# Minibinder design review: Rap1 GTPase-GDP dissociation stimulator 1

The target is Rap1 GTPase-GDP dissociation stimulator 1, an amniote protein, and the sequence used may cover only part of it.

Target sequence: MDNLSDTLKKLKITAADRTEGSLEGCLDCLLQALAQNNAETSEKIQGSGILQLFANLLTPQASCTAKVADIIAEVAKNEFMRIPCVDAGLISPLVQLLNSKDQEVLLQTGRALGNICYDSRKYQDIGDTFTTFKEL

The site is mostly helical, running from target L98 to R121 and extending to the end of the chain around F133 and L136. It mixes nonpolar side chains with polar and charged ones.

The starting binder, and first lead, is a helical protein of 75 residues: MTKEELKEVGREMVELVKQGEIEKAVEIYEEVARKTGREDVYKILGPVVLKMAKKAAKEGNYKPFLNLFVGIYRN

The two are predicted to dock like this:
Amino acid sequence: MDNLSDTLKKLKITAADRTEGSLEGCLDCLLQALAQNNAETSEKIQGSGILQLFANLLTPQASCTAKVADIIAEVAKNEFMRIPCVDAGLISPLVQLLNSKDQEVLLQTGRALGNICYDSRKYQDIGDTFTTFKEL
Amino acid sequence: MTKEELKEVGREMVELVKQGEIEKAVEIYEEVARKTGREDVYKILGPVVLKMAKKAAKEGNYKPFLNLFVGIYRN
Repeated sequence: MDNLSDTLKKLKITAADRTEGSLEGCLDCLLQALAQNNAETSEKIQGSGILQLFANLLTPQASCTAKVADIIAEVAKNEFMRIPCVDAGLISPLVQLLNSKDQEVLLQTGRALGNICYDSRKYQDIGDTFTTFKEL
Repeated sequence: MTKEELKEVGREMVELVKQGEIEKAVEIYEEVARKTGREDVYKILGPVVLKMAKKAAKEGNYKPFLNLFVGIYRN
């Protein structure tokens, strides 16, 4: 059985239960899979529907927030995943994390936003998503 | 650019903002965007980066800004 496929299934269950120990292990597996083959892993993450769950996990209080942001940053290295990240609703929670005092959270949030916004001329409407933050 | 090089530039940007040298701080940020091939990131996130640098300079708490800055440009 595909370990990545099992990890994605377990993540959907674990995210609903907010069980931190099991969640952390699944997130570590995703990071390892992205390091081995980003394109294949990103495609499976998109197909699984897990990106929308990441929006719910990007909270300042969660211990796994930096790992979730790290995964998003790695996924967004793939140019074909940048619009899917936007469509999954990841920009708003990432922008909210800019107020975090956790140094690792800020590092990974910066990576995620920078990668999502890379080569933005192809994806003109991404710029409009930051309008609210500009007014701050 | 390395993490350490980015931190050094970020500190310089915040010091320039602290001294009221806003235009010079922007010039440094624009050069980083050009050196890293991330001019499109500058167009979208430049105002955010400048705002966070101003906040860091005003509050005297630079580490949040430095980590954000490194993250945006490290990849």

Nothing here has been assayed: all structures and effects on binding are model predictions. Substitutions always refer to the binder.

## 1. L45→A/G71→S

Introduced into the binder, L45→A/G71→S gives a predicted affinity that is compromised. Alanine removes nonpolar bulk from helix 3, while serine adds a hydroxyl to helix 4. Neither the starting design nor the mutant docks reliably, so contacts cannot explain the loss.

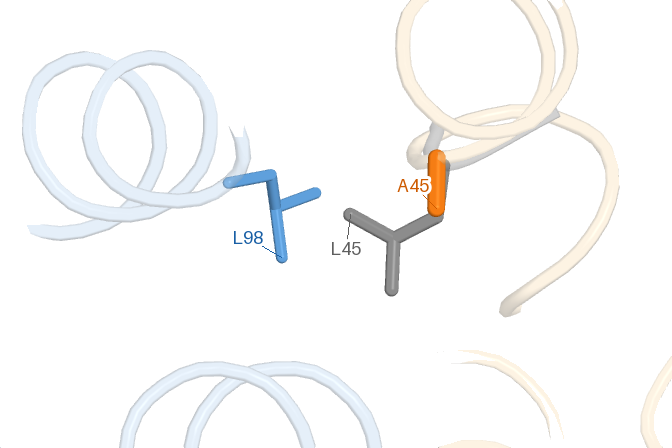
L45→A near target L98, with the old binder overlaid on the new pose; in close-ups the old side chain is gray, the new one orange and target residues blue. Throughout, dashed lines are the polar contacts of just the one model drawn; the description keeps to bonds found in a majority of the models.

## 2. N75→D

The binder with N75→D is predicted to be a weaker hit than the current lead. Aspartate keeps the shape of the terminal asparagine but adds negative charge. With the binding mode unresolved, no target partner can be blamed.

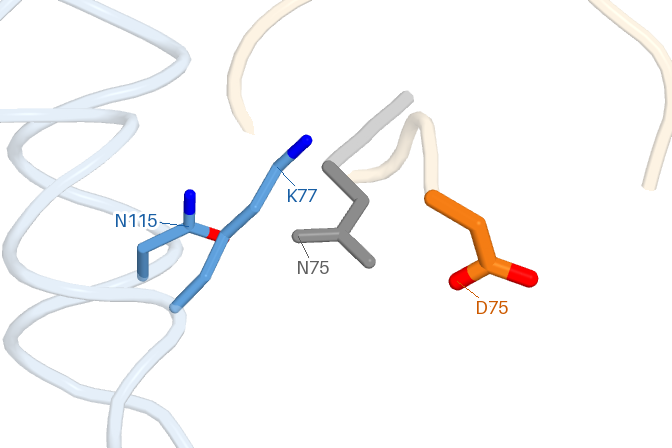
N75→D with target K77 and N115.

## 3. L45→V/L68→N

In silico, the L45→V/L68→N mutant's affinity declines relative to the current lead. Helices 3 and 4 each lose a leucine to a smaller residue less suited to a helix. Lost nonpolar surface or helix stability could be responsible, but docking remains uncertain.

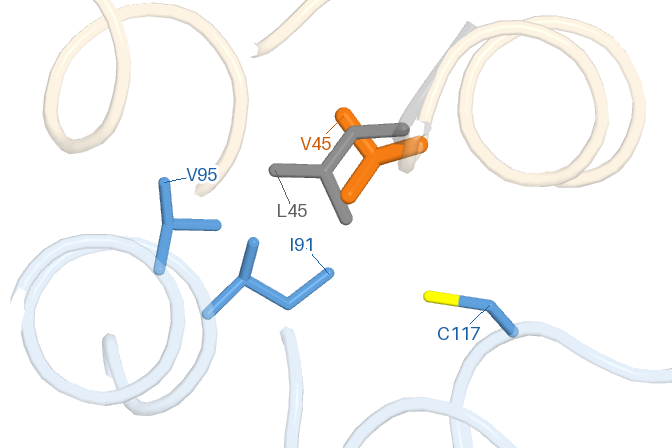
L45→V, overlaid on the new pose, with target I91, V95 and C117.

## 4. K63→N

K63→N pushes predicted binding essentially nowhere. Removing this positive charge from helix 4 seems tolerated, though it yields no dependable pose. The starting design remains the lead.

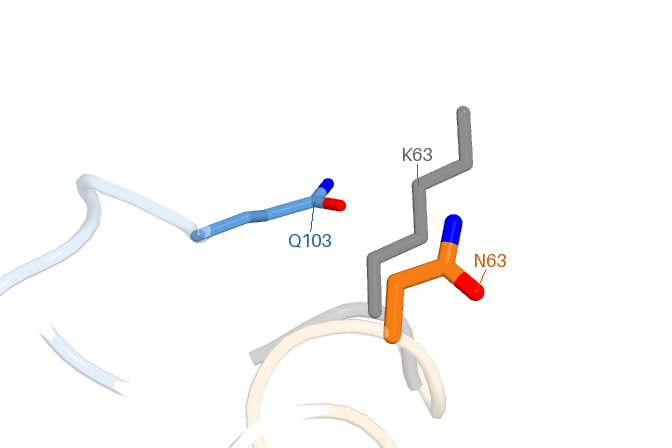
K63→N with target Q103.

## 5. L45→Y/G71→V

For the L45→Y/G71→V mutant, the computed strength of binding shrinks. Both substitutions add bulk, an aromatic ring in helix 3 and a branched side chain in helix 4. Their effects cannot be separated, and there are no trustworthy contacts to consult.

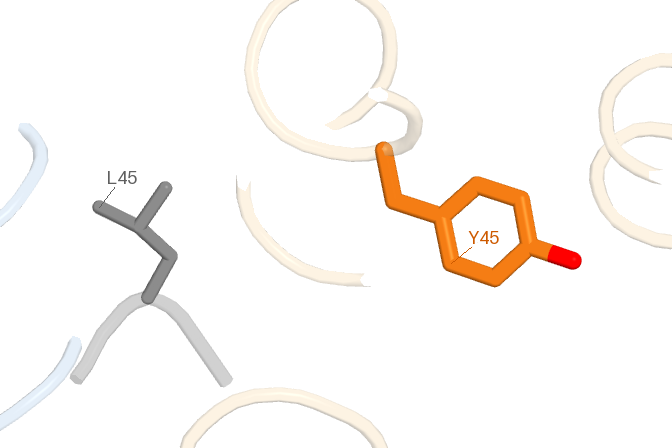
L45→Y, overlaid on the new pose, with no target residue close enough to draw.

## 6. G37→A

G37→A leaves the modelled affinity compromised. This glycine lies in the loop before helix 3, which may need backbone angles that alanine adopts poorly. That is an inference from general chemistry, since the complex stays ill-defined.

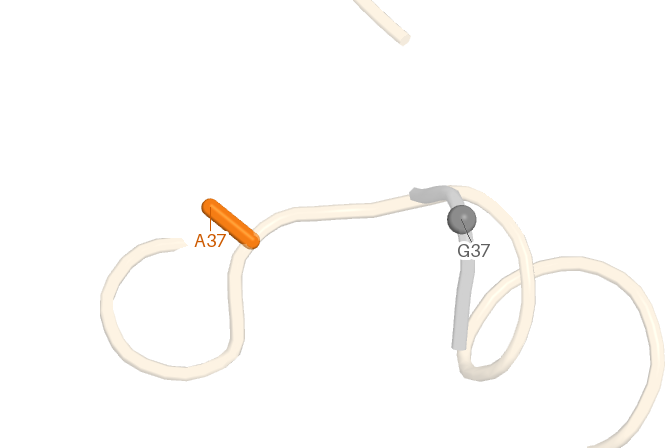
G37→A, overlaid on the new pose, with no target residue in range.

## 7. P64→E/I72→D

The binder with P64→E/I72→D is expected to be a weaker hit than the current lead. Helix 4 trades a rigid proline and a nonpolar isoleucine for acids, which are costly to bury. No reliable pose shows whether burial is the problem.

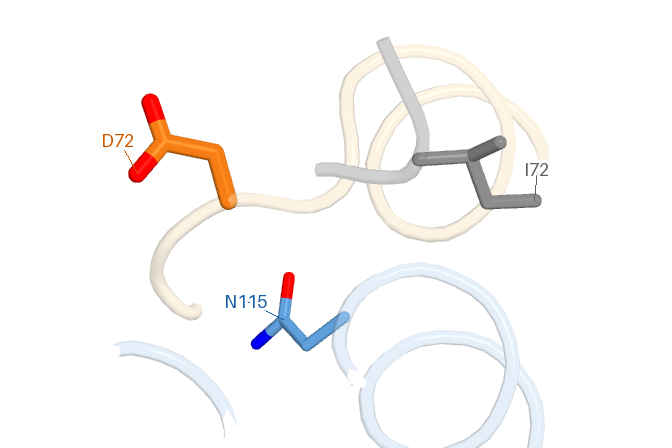
I72→D, overlaid on the new pose, with target N115.

## 8. D40→E

In silico, the D40→E mutant's affinity falls below that of the current lead. The charge in helix 3 is unchanged and the side chain is only a methylene longer. Reach may matter here, but the uncertain docking cannot confirm it.

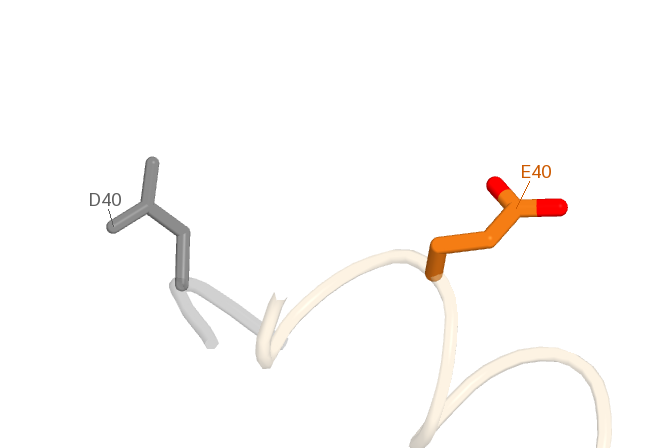
D40→E, overlaid on the new pose, with no target residue nearby.

## 9. G71→L/N75→P

G71→L/N75→P pushes predicted binding downward. Leucine enlarges position 71, and proline constrains the terminal backbone and removes its amide hydrogen. Either could interfere, and the mutant's placement is again unsettled.

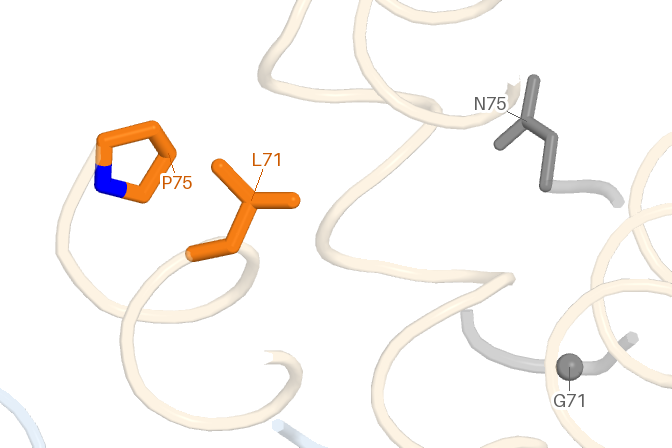
G71→L/N75→P, overlaid on the new pose, with no target residue close enough to show.

## 10. G71→D/N75→W

For the G71→D/N75→W mutant, the modelled strength of binding shrinks. An acid and a large aromatic ring now sit close together at the binder's end. Neither version has well-defined contacts, so the cause stays open.

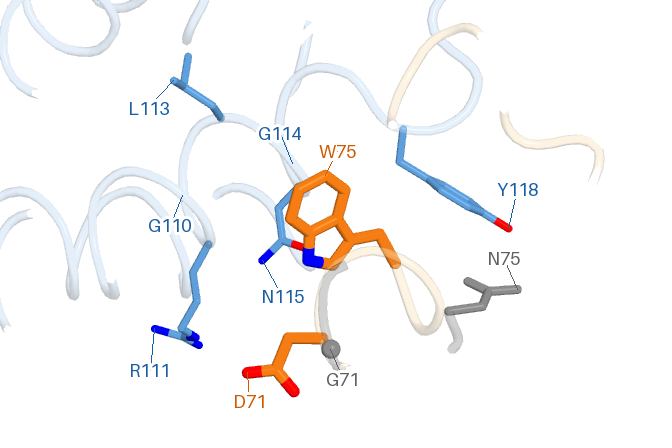
G71→D/N75→W, overlaid on the new pose, with target G110, R111, L113, G114, N115 and Y118.

## 11. G71→H

Introduced alone, G71→H gives a predicted affinity that is compromised, still without a credible pose. Every mutant replacing G71 has lost ground, although only this one isolates the position. The pattern suggests little room for a side chain.

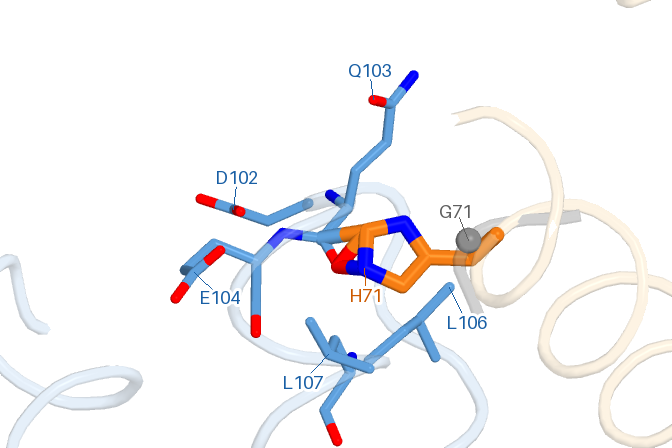
G71→H, overlaid on the new pose, with target D102, Q103, E104, L106 and L107.

## 12. M52→Q

The binder with M52→Q is predicted to be a far stronger hit than the current lead. The complex now has a defined pose, yet Q52, in helix 3, only grazes target L98. So slight a contact does not explain the gain. A polar side chain of similar length may help the binder fold or settle into one orientation. This mutant becomes the lead.

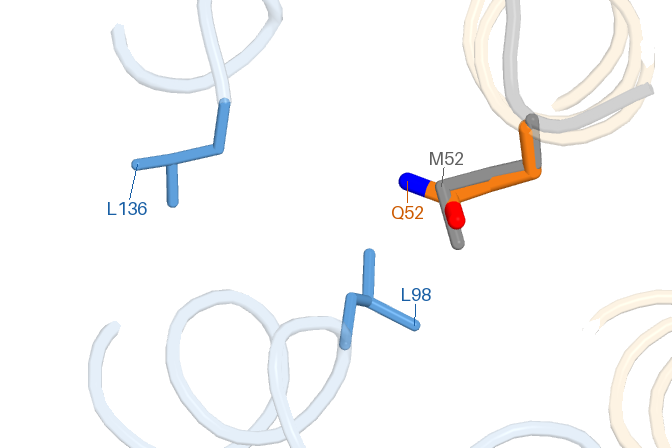
M52→Q with target L98 and L136.

## 13. L68→Q

In silico, the L68→Q mutant's affinity declines relative to the current lead. L68, in helix 4, rests against target L98. Glutamine keeps that contact, reaches target L106 and hydrogen-bonds to the L98 backbone, while binder N67 loses its packing against target Q103.

The added contacts bring no benefit, plausibly because stripping water from an amide beside leucines costs more than the hydrogen bond repays. The earlier loss with L45→V/L68→N fits that reading. The lead keeps L68.

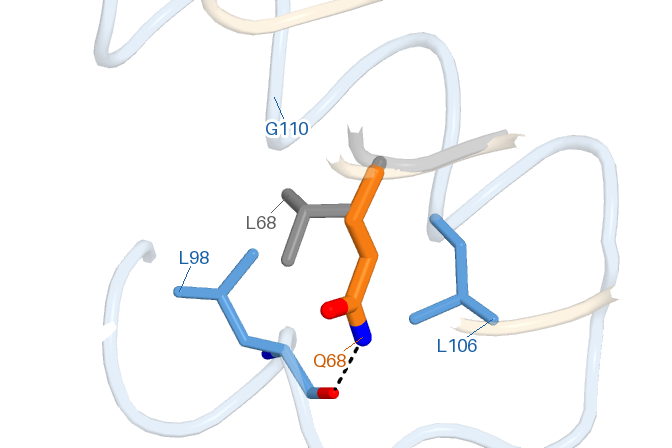
L68→Q with target L98, L106 and G110.

## 14. M13→I/K63→E

M13→I/K63→E pushes predicted binding upward. Position 13, in helix 1, has no lasting target contact with either side chain. K63 lies against target Q103, whereas E63 only brushes it, so direct contacts do not account for the gain. Internal packing or the charge reversal might contribute, but neither substitution is tested alone. Both are carried forward.

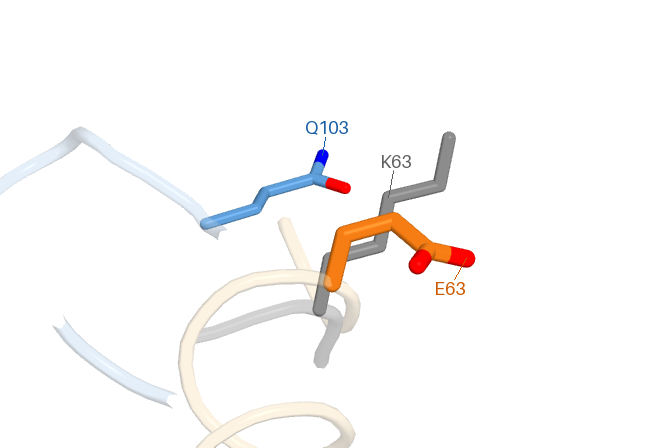
K63→E with target Q103.

## 15. Y29→L/L68→I

For the Y29→L/L68→I mutant, the computed strength of binding grows. Position 29, in helix 2, makes no persistent target contact before or after. I68 keeps leucine's contact with target L98 and adds L106, as glutamine did, but with a nonpolar side chain that should suit these leucines better.

Elsewhere, binder D40 exchanges a hydrogen bond to the backbone of target S120 for a salt bridge with R121, and binder N67 loses its packing against Q103. Credit cannot be assigned to either substitution alone, and both enter the lead.

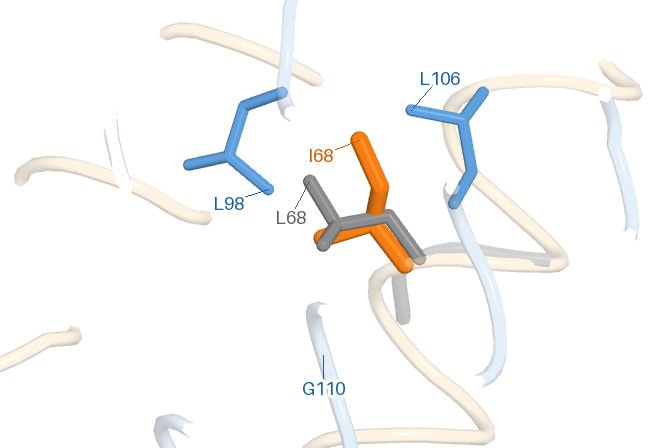
L68→I with target L98, L106 and G110.

## 16. R38→L/E63→R

Introduced into the binder, R38→L/E63→R gives a predicted affinity that is severely compromised. In the current lead, loop residue R38 hydrogen-bonds to target N115 and the G114 backbone and lies along Y118, while E63 sits against Q103. Neither replacement holds a steady contact. The pose shifts, and binder D40 leaves target D119 and loses its R121 salt bridge.

Leucine cannot supply arginine's side-chain hydrogen bonds, which makes R38 the likelier cause, though E63→R may contribute. Neither substitution is kept.

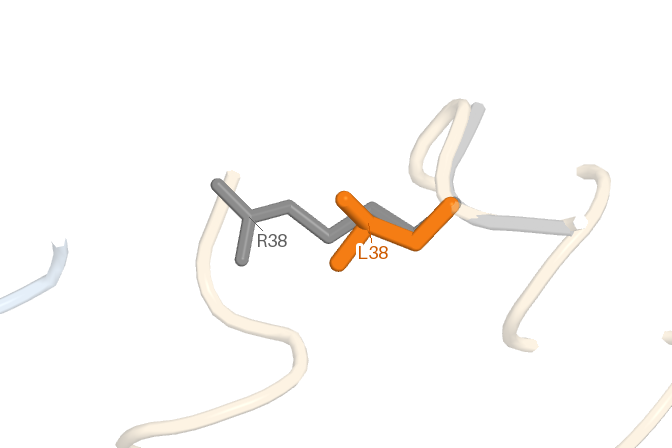
R38→L, overlaid on the new pose, with no target residue near enough to draw.

## The resulting design

The best design is mutant 15, carrying M13→I/Y29→L/M52→Q/K63→E/L68→I. It is predicted to bind far better than the start, with a confidently modelled interface.

Final sequence: MTKEELKEVGREIVELVKQGEIEKAVEILEEVARKTGREDVYKILGPVVLKQAKKAAKEGNYEPFLNIFVGIYRN

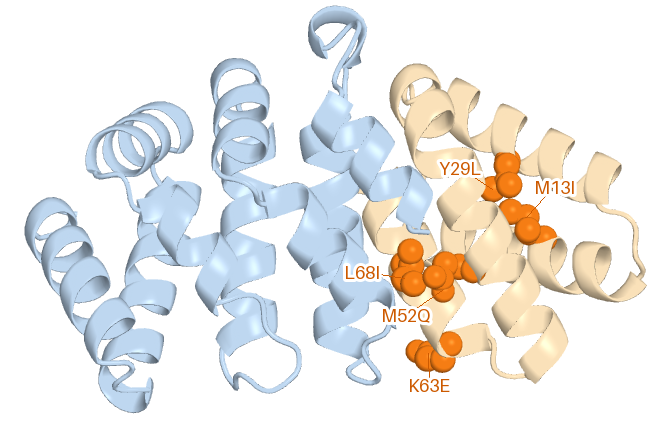
The final complex, with the target pale blue, the binder pale orange and side chains that differ from the start as orange spheres.

## What the predictions favor

The predictions favor nonpolar side chains along binder helices 3 and 4. V41 meets target G114, C117 and Y118; I44 and L45 share C117 and F133, with L45 also reaching L113; and V48 covers L136. On helix 4, I68 fits against target L98 and L106, V70 against L107 and I72 against G110.

Polar residues complete the interface. Binder R38 supplies hydrogen bonds at target G114 and N115, and D40 pairs with R121 despite the like charge of nearby D119. Binder K51 bonds to the backbone of target L136, N67 to Q103, and the backbones of G71 and N75 to R111. Glutamine is favored over methionine at binder position 52, although it hardly meets the target.

The models argue against an amide at 68, a longer acid at 40, aspartate at 75, and replacing G37 or G71. Replacing L45 or R38 also looks risky, though each is changed only alongside another residue. The losses at 37, 40, 45, 71 and 75 all arise before the binder has a defined pose, so their structural explanations remain tentative.